Reshaping a minibinder's interface with a DUF3060 protein

How can a small protein grip a surface where greasy and charged side chains lie side by side? It has to cover the nonpolar groups without stranding a charge or crowding one with its like. That is the problem posed by this site on a DUF3060 domain-containing protein from Xanthomonadales.

Target sequence: MSLLLRTSLLLALGALPFAVPAAKNSSVAEEAGQKMTVSQEGADVVHFCAELEDVSFVGSGNRIEANGPCRSVSIVGSDNSAVLMVQPERVSVDGNNNQVHWIPSDRPKPAITVNGRGNAVDRRKDE

Starting binder, 68 residues: MEARRRRLRITFRVLPDGELEAIIDGRRFRLRRLPVSREAFRAAYPPLRERLKEAGLRLRSMTYVRAR

In silico complex, binder last:
Amino acid sequence: MSLLLRTSLLLALGALPFAVPAAKNSSVAEEAGQKMTVSQEGADVVHFCAELEDVSFVGSGNRIEANGPCRSVSIVGSDNSAVLMVQPERVSVDGNNNQVHWIPSDRPKPAITVNGRGNAVDRRKDE
Amino acid sequence: MEARRRRLRITFRVLPDGELEAIIDGRRFRLRRLPVSREAFRAAYPPLRERLKEAGLRLRSMTYVRAR
């Protein structure tokens, strides 16, 4: 019975987890190409940037890994921990108790902007 | 013009129950269960990108999100 309901009333409602459309995509920017916003609370986040992407991570209590050639990375909120696997051109932090580290490379040092208290934004050591 | 129009922005989001949601061109698709760890997801990225490329699709950005 439930299997038949799975296929028949997927849009109806009763087939909750099987056919329920995913939640809205509000945590991901739908706008064009170069800007991306990831809004989360207390989440593990792994993001792969598009080429020349400006990504903003909004929220608190997140553990973030950003991969690929992010042009700029922005952290907005508190108690976030981020590792930037490819050195960006710009890093911005607005909030409190955020930790942001990037893997150093031969690229020019990122432009860094930090607002708030208890933030640490620096290149990652090889340990 | 034709090959270039096969470019897609794909976002993956891990739902609270560990299942994966794919967002492709603003439409949401629910995927079967996938690894719930960030490390497993990261390791799956290169082969996924290659598979999509073979199908004529370009993966732009990809995001994994899992509630802690």

All structures and outcomes here are computed, from comparisons of predicted interfaces, and none is measured. Each step alters the parent, meaning the best design so far. Substituted residues are the binder's, and the residues they touch are the target's.

Step 1. R13Q+R68T. Arg13 grazes Ser27 and Gln40, while the terminal Arg68 lies against Gly42, Ala43 and Asp44, forming a salt bridge with the last. The variant is predicted to be on par with the parent, which stays. In a shifted pose, Thr68 loses the bridge but keeps the backbone hydrogen bond to Gly42, and Gln13 still brushes Gln40. Neither arginine seems essential.

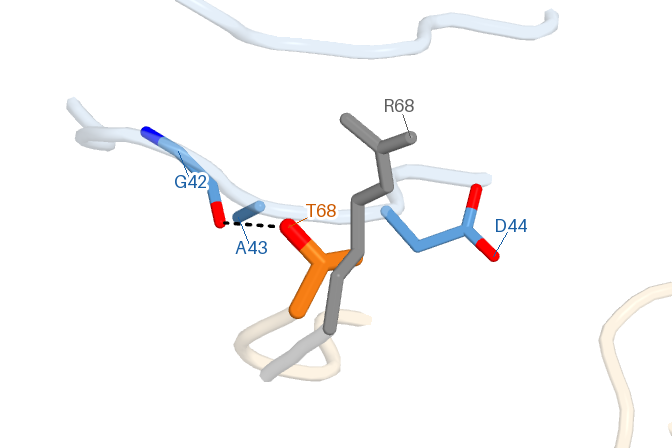
R68T beside target Gly42, Ala43 and Asp44, with the old side chain gray, the new one orange and target residues blue. Only one of the repeated predictions is pictured each time, with dashes for its possible hydrogen bonds; a bond that most other predictions lack is treated as absent in the text.

Step 2. R60Q. Arg60, in a loop, only skims Gly33, Phe48, Cys49 and Ala50. One would expect this variant to bind more tightly, and it becomes the parent. The pose adjusts and Gln60 settles against Gln34 and Ala50. A shorter, neutral side chain probably fits here more snugly.

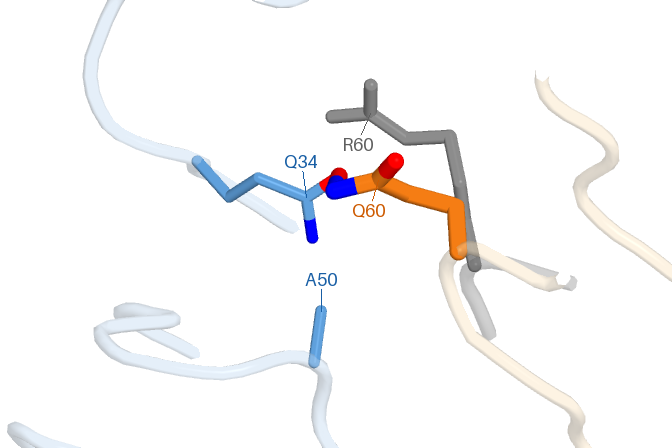
R60Q with target Gln34 and Ala50.

Step 3. P35Y. The loop residue Pro35 rests on Ser8. Carrying P35Y, the binder forms a predicted interaction that matches the parent's, and the substitution is not kept. Tyr35 finds no lasting partner, the pose moves, and binder Arg7 loses its salt bridge to target Glu30. Neither lost contact appears decisive.

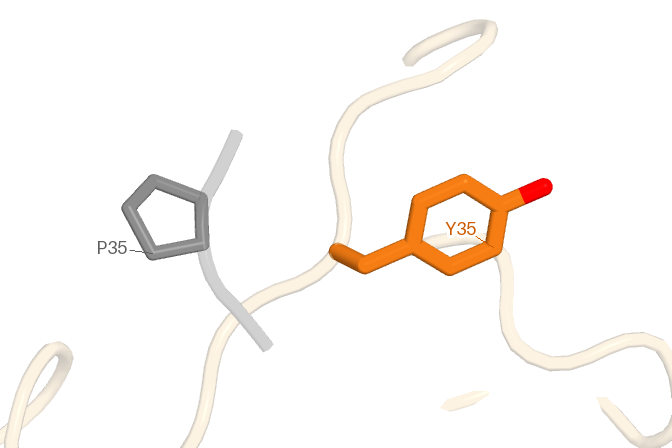
Close-up of P35Y, with no target residue near enough to draw.

Step 4. F29A+Q60N+M62N. Phe29 touches Ala19, and Gln60 touches Gln34 and Ala50. Met62, in the binder's fourth strand, both pairs its backbone with Phe48 and leans on that ring. Engagement with the target likely fades sharply, so the parent stands. No reliable complex emerges. Removing two hydrophobic side chains could harm the fold or the interface, but the three effects cannot be separated.

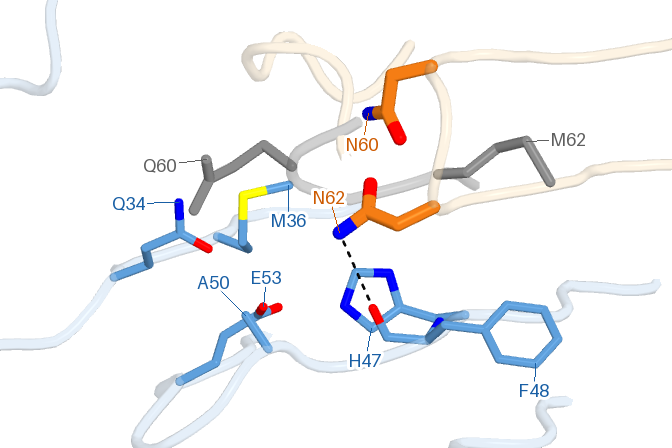
M62N and Q60N with target Gln34, Met36, His47, Phe48, Ala50 and Glu53.

Step 5. F29L+L48F. Phe29 contacts Ala19, and the helix residue Leu48 contacts Leu13. The variant is likely a looser binder and is dropped. Leu29 makes no stable contact, and Phe48 meets Ala12 and Leu16 instead of Leu13. As the pose shifts, binder Met62 slips off target Phe48. Redistributing hydrophobic bulk may disturb how the binder sits.

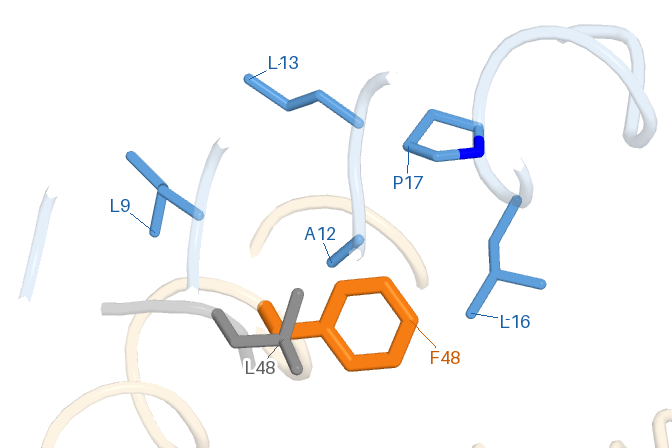
L48F among target Leu9, Ala12, Leu13, Leu16 and Pro17.

Step 6. D25A+Q60R. Asp25, in a loop, has no regular partner, while Gln60 lies against Gln34 and Ala50. Weaker binding is expected, and the parent remains. Ala25 also touches nothing consistently. Arg60 hydrogen-bonds to the backbones of Gly33 and Ala50 in a shifted pose, but gives up the glutamine's packing. This agrees with step 2, though D25A may contribute.

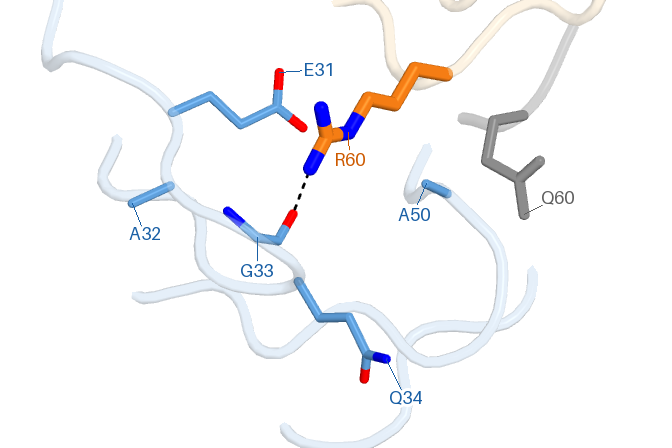
Q60R with target Glu31, Ala32, Gly33, Gln34 and Ala50.

Step 7. L52D. Leu52 sits in the helix without a persistent target contact. With L52D, the modelled interaction is far weaker, and the variant is discarded. It has no dependable pose, and lost contacts cannot explain that. Aspartate favors helices poorly and is costly to bury, so the binder's own fold may suffer.

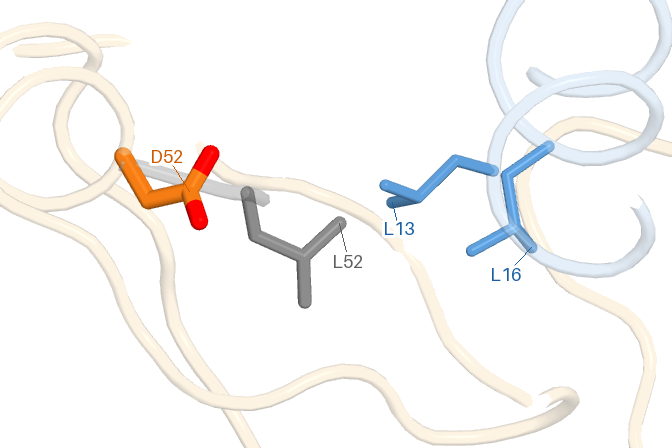
L52D near target Leu13 and Leu16.

Step 8. F29L+R51I. Phe29 rests on Ala19, and the helix residue Arg51 grazes Leu13. Engagement likely declines, leaving the parent in place. The pose shifts, and neither new residue holds on to the target. F29L is shared with step 5, which casts suspicion on losing the ring, although it is never tested alone.

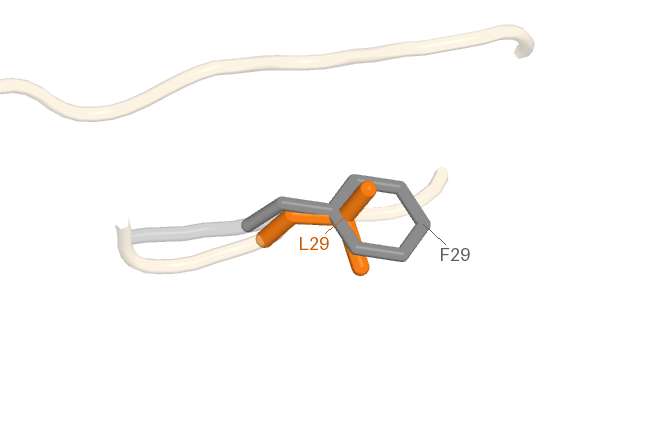
Close-up of F29L, with no target residue within drawing range.

Step 9. R5H+S61R+R68S. Arg5 brushes Glu30 and Glu31, and Ser61 lightly touches Met36, His47, Phe48, Ala50 and Glu53. Arg68 covers Gly42 through Asp44 and approaches the like-charged Arg63. The binder is likely much looser, and the set is dropped. Its placement is too uncertain to assign contacts. Since step 1 tolerates a small residue at 68, crowding by Arg61 is a plausible but unproven cause.

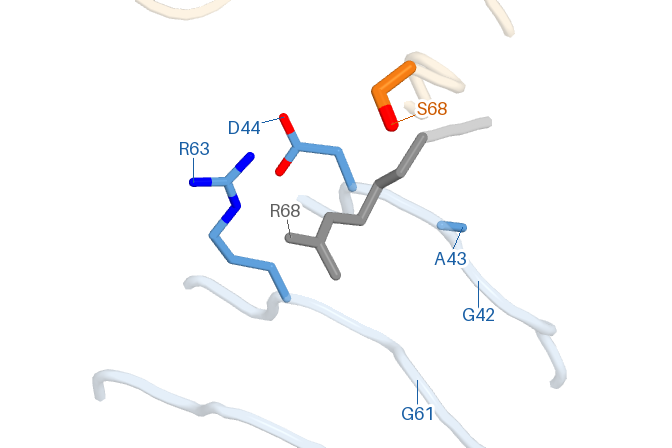
R68S with target Gly42, Ala43, Asp44, Gly61 and Arg63.

Step 10. R38K+A55R. Both positions are in the helix. Arg38 lies on Val46 and forms salt bridges with Asp44 and Glu65, but sits near the positive Arg63; Ala55 has no firm contact. One would expect tighter binding, and this variant becomes the parent. In the shifted pose, Lys38 keeps Val46 while shedding both bridges and the close approach to Arg63. Arg55 reaches the backbone of Gly14, and binder Arg42 gains packing on target Glu65. Either reduced repulsion or the added contacts could be responsible.

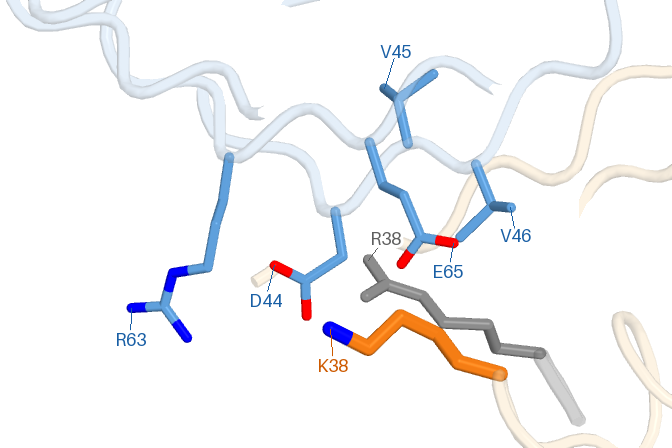
R38K with target Asp44, Val45, Val46, Arg63 and Glu65.

Step 11. Y64E. Tyr64, in the fourth strand, pairs its backbone with Val46 and packs against it. Carrying Y64E, the binder is predicted to interact far more weakly, so the parent is retained. Glu64 preserves the backbone bond but loses the packing, and brings a negative charge near Asp44. Strand pairing apparently needs support from a suitable side chain.

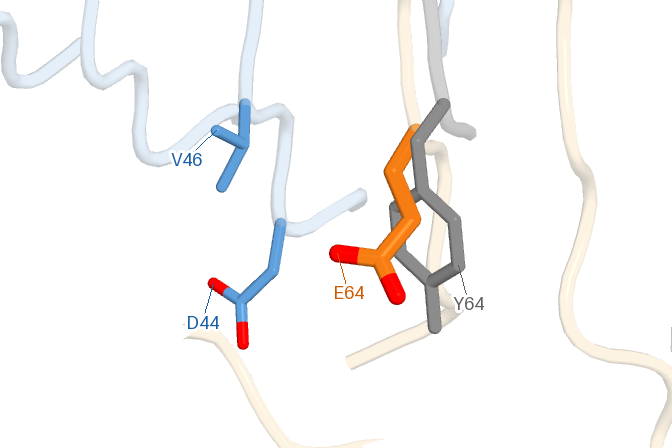
Y64E with target Asp44 and Val46.

Step 12. R4N+Y45L. Arg4 forms a salt bridge with Glu30, and the helix residue Tyr45 lies on Phe48. Engagement likely weakens, and neither substitution is kept. Asn4 loses hold of the target. Leu45 still touches Phe48, but binder Phe41 comes away from target Val46. The missing charge or the smaller hydrophobic cover could account for the decline.

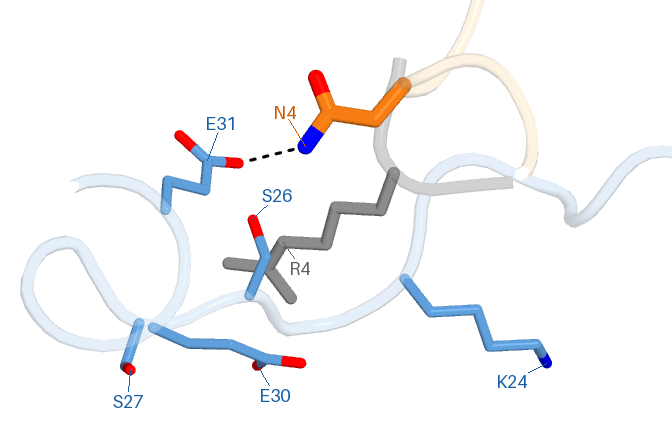
R4N with target Lys24, Ser26, Ser27, Glu30 and Glu31.

Step 13. I24T. Ile24, in the second strand, presses on Leu16. Predicted binding is about level with the parent, which continues unchanged. Thr24 only skims Leu16, and binder Leu34 leaves target Ser8. These contacts seem to contribute little.

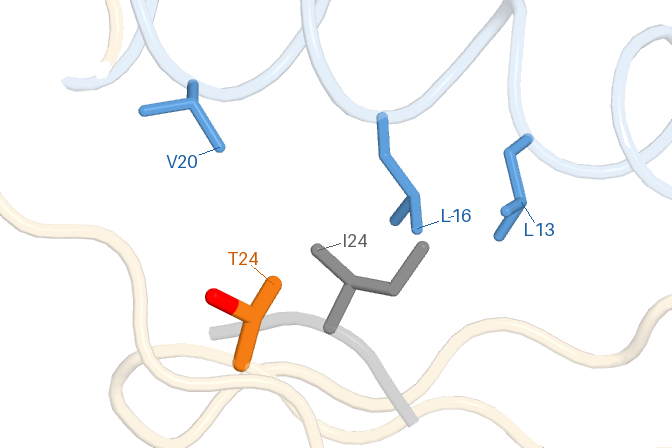
I24T with target Leu13, Leu16 and Val20.

Step 14. Y45R+R55A. Tyr45 covers Phe48, and Arg55 hydrogen-bonds to the backbone of Gly14. One would expect much weaker binding, and the variant is set aside. No trustworthy pose is found. Earlier parents dock with Ala55, so replacing the aromatic ring at 45 with a charge is the stronger suspect.

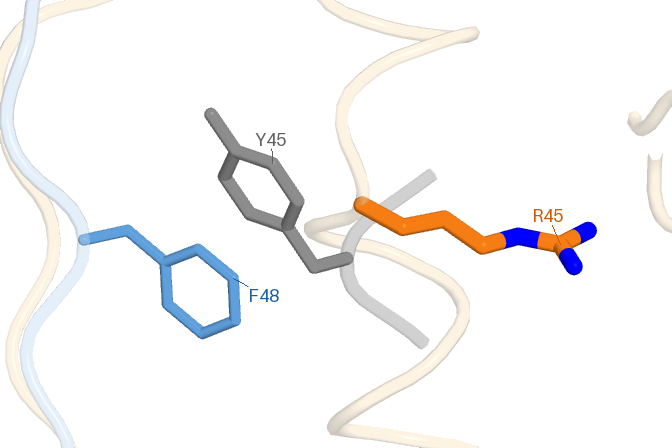
Y45R beside target Phe48.

Step 15. F41Y+L48I+V65I. Phe41 spans Val46 and Phe48 from the helix, Leu48 touches Leu13, and Val65 meets Gln40 from the fourth strand. With these substitutions the predicted interaction is far stronger, and all pass into the new parent. Tyr41 keeps both ring contacts and adds a hydrogen bond to the Val46 backbone. Ile65 stays on Gln40, while Ile48 lets go of Leu13. Binder Arg7 also gains packing on target Glu30 and Gln34 and a salt bridge to Glu51. The added hydroxyl is an appealing explanation, but no variant isolates it.

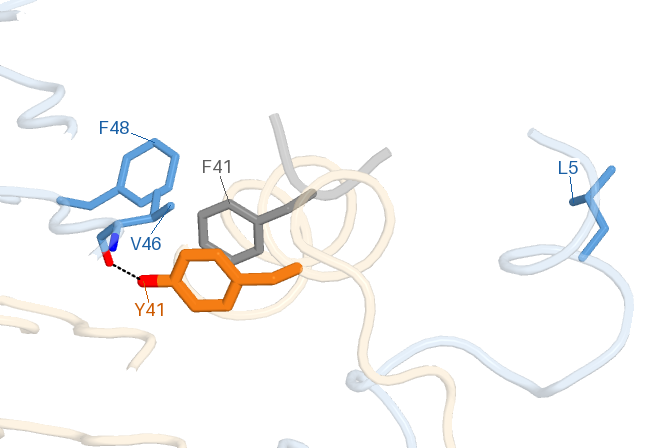
F41Y with target Leu5, Val46 and Phe48.

Step 16. R7V+R42E. Arg7, in the first strand, forms salt bridges with Glu30 and Glu51. Arg42, in the helix, rests on Phe48 and pairs with Glu65. Engagement likely falls steeply, and the parent holds. The complex cannot be placed with confidence. Valine cannot form these bridges, and Glu42 would face a like charge, so either could do harm.

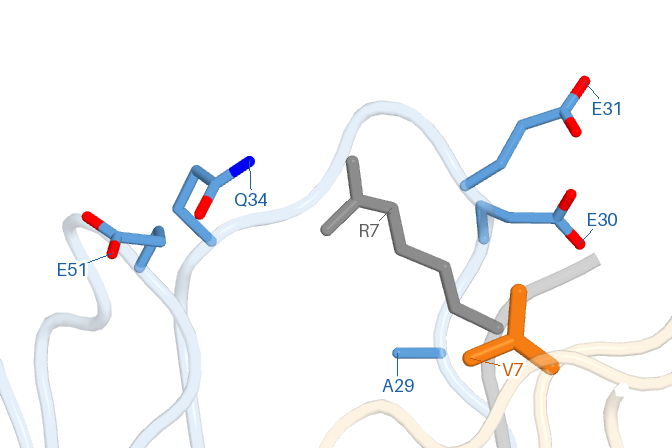
R7V with target Ala29, Glu30, Glu31, Gln34 and Glu51.

Step 17. F12Y+M62E+R66K. Phe12 touches Leu13, while Met62 and Arg66 pair their backbones with Phe48 and Asp44, respectively. The binder is likely far looser, and the variant is dropped. No convincing pose results. As in step 4, a polar residue at 62 accompanies the loss, perhaps because it suits the neighborhood of Phe48 poorly, but other substitutions again cloud the cause.

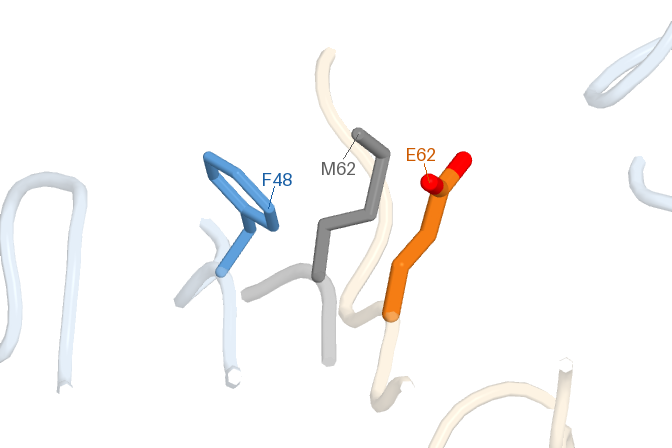
M62E beside target Phe48.

The best design is the one from step 15, carrying R38K+F41Y+L48I+A55R+R60Q+V65I. Its interface is confidently modelled, and it is predicted to bind far better than the starting design.

Final sequence: MEARRRRLRITFRVLPDGELEAIIDGRRFRLRRLPVSKEAYRAAYPPIRERLKERGLRLQSMTYIRAR

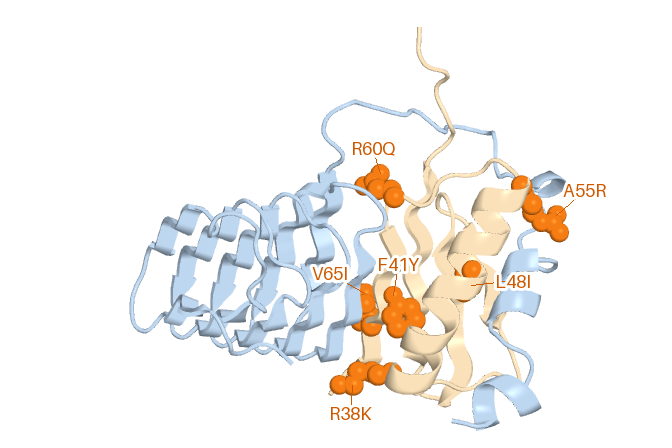
The final complex, with the target pale blue, the binder pale orange and side chains that differ from the start as orange spheres.

For this target, the predictions favor a binder strand whose positions 62, 64 and 66 pair with the backbones of target Phe48, Val46 and Asp44. Target Val46 and Phe48 want hydrophobic cover, supplied by tyrosines at binder positions 41, 45 and 64, with Tyr41 also hydrogen-bonding to the target backbone. Glutamine is preferred to arginine at binder position 60, against target Gln34 and Glu53. Around this core, the best design sets Arg7 and Arg58 against target Glu51, Arg7 also against Glu30, and Arg42 against Glu65, with lysine at 38 staying clear of target Arg63.

The predictions argue most clearly against acidic residues at binder positions 52 and 64. More tentatively, since these were tested only in combination, they discourage shrinking binder Phe29, replacing Tyr45, making position 62 polar, enlarging Ser61, or removing the positive charges at 7 and 42.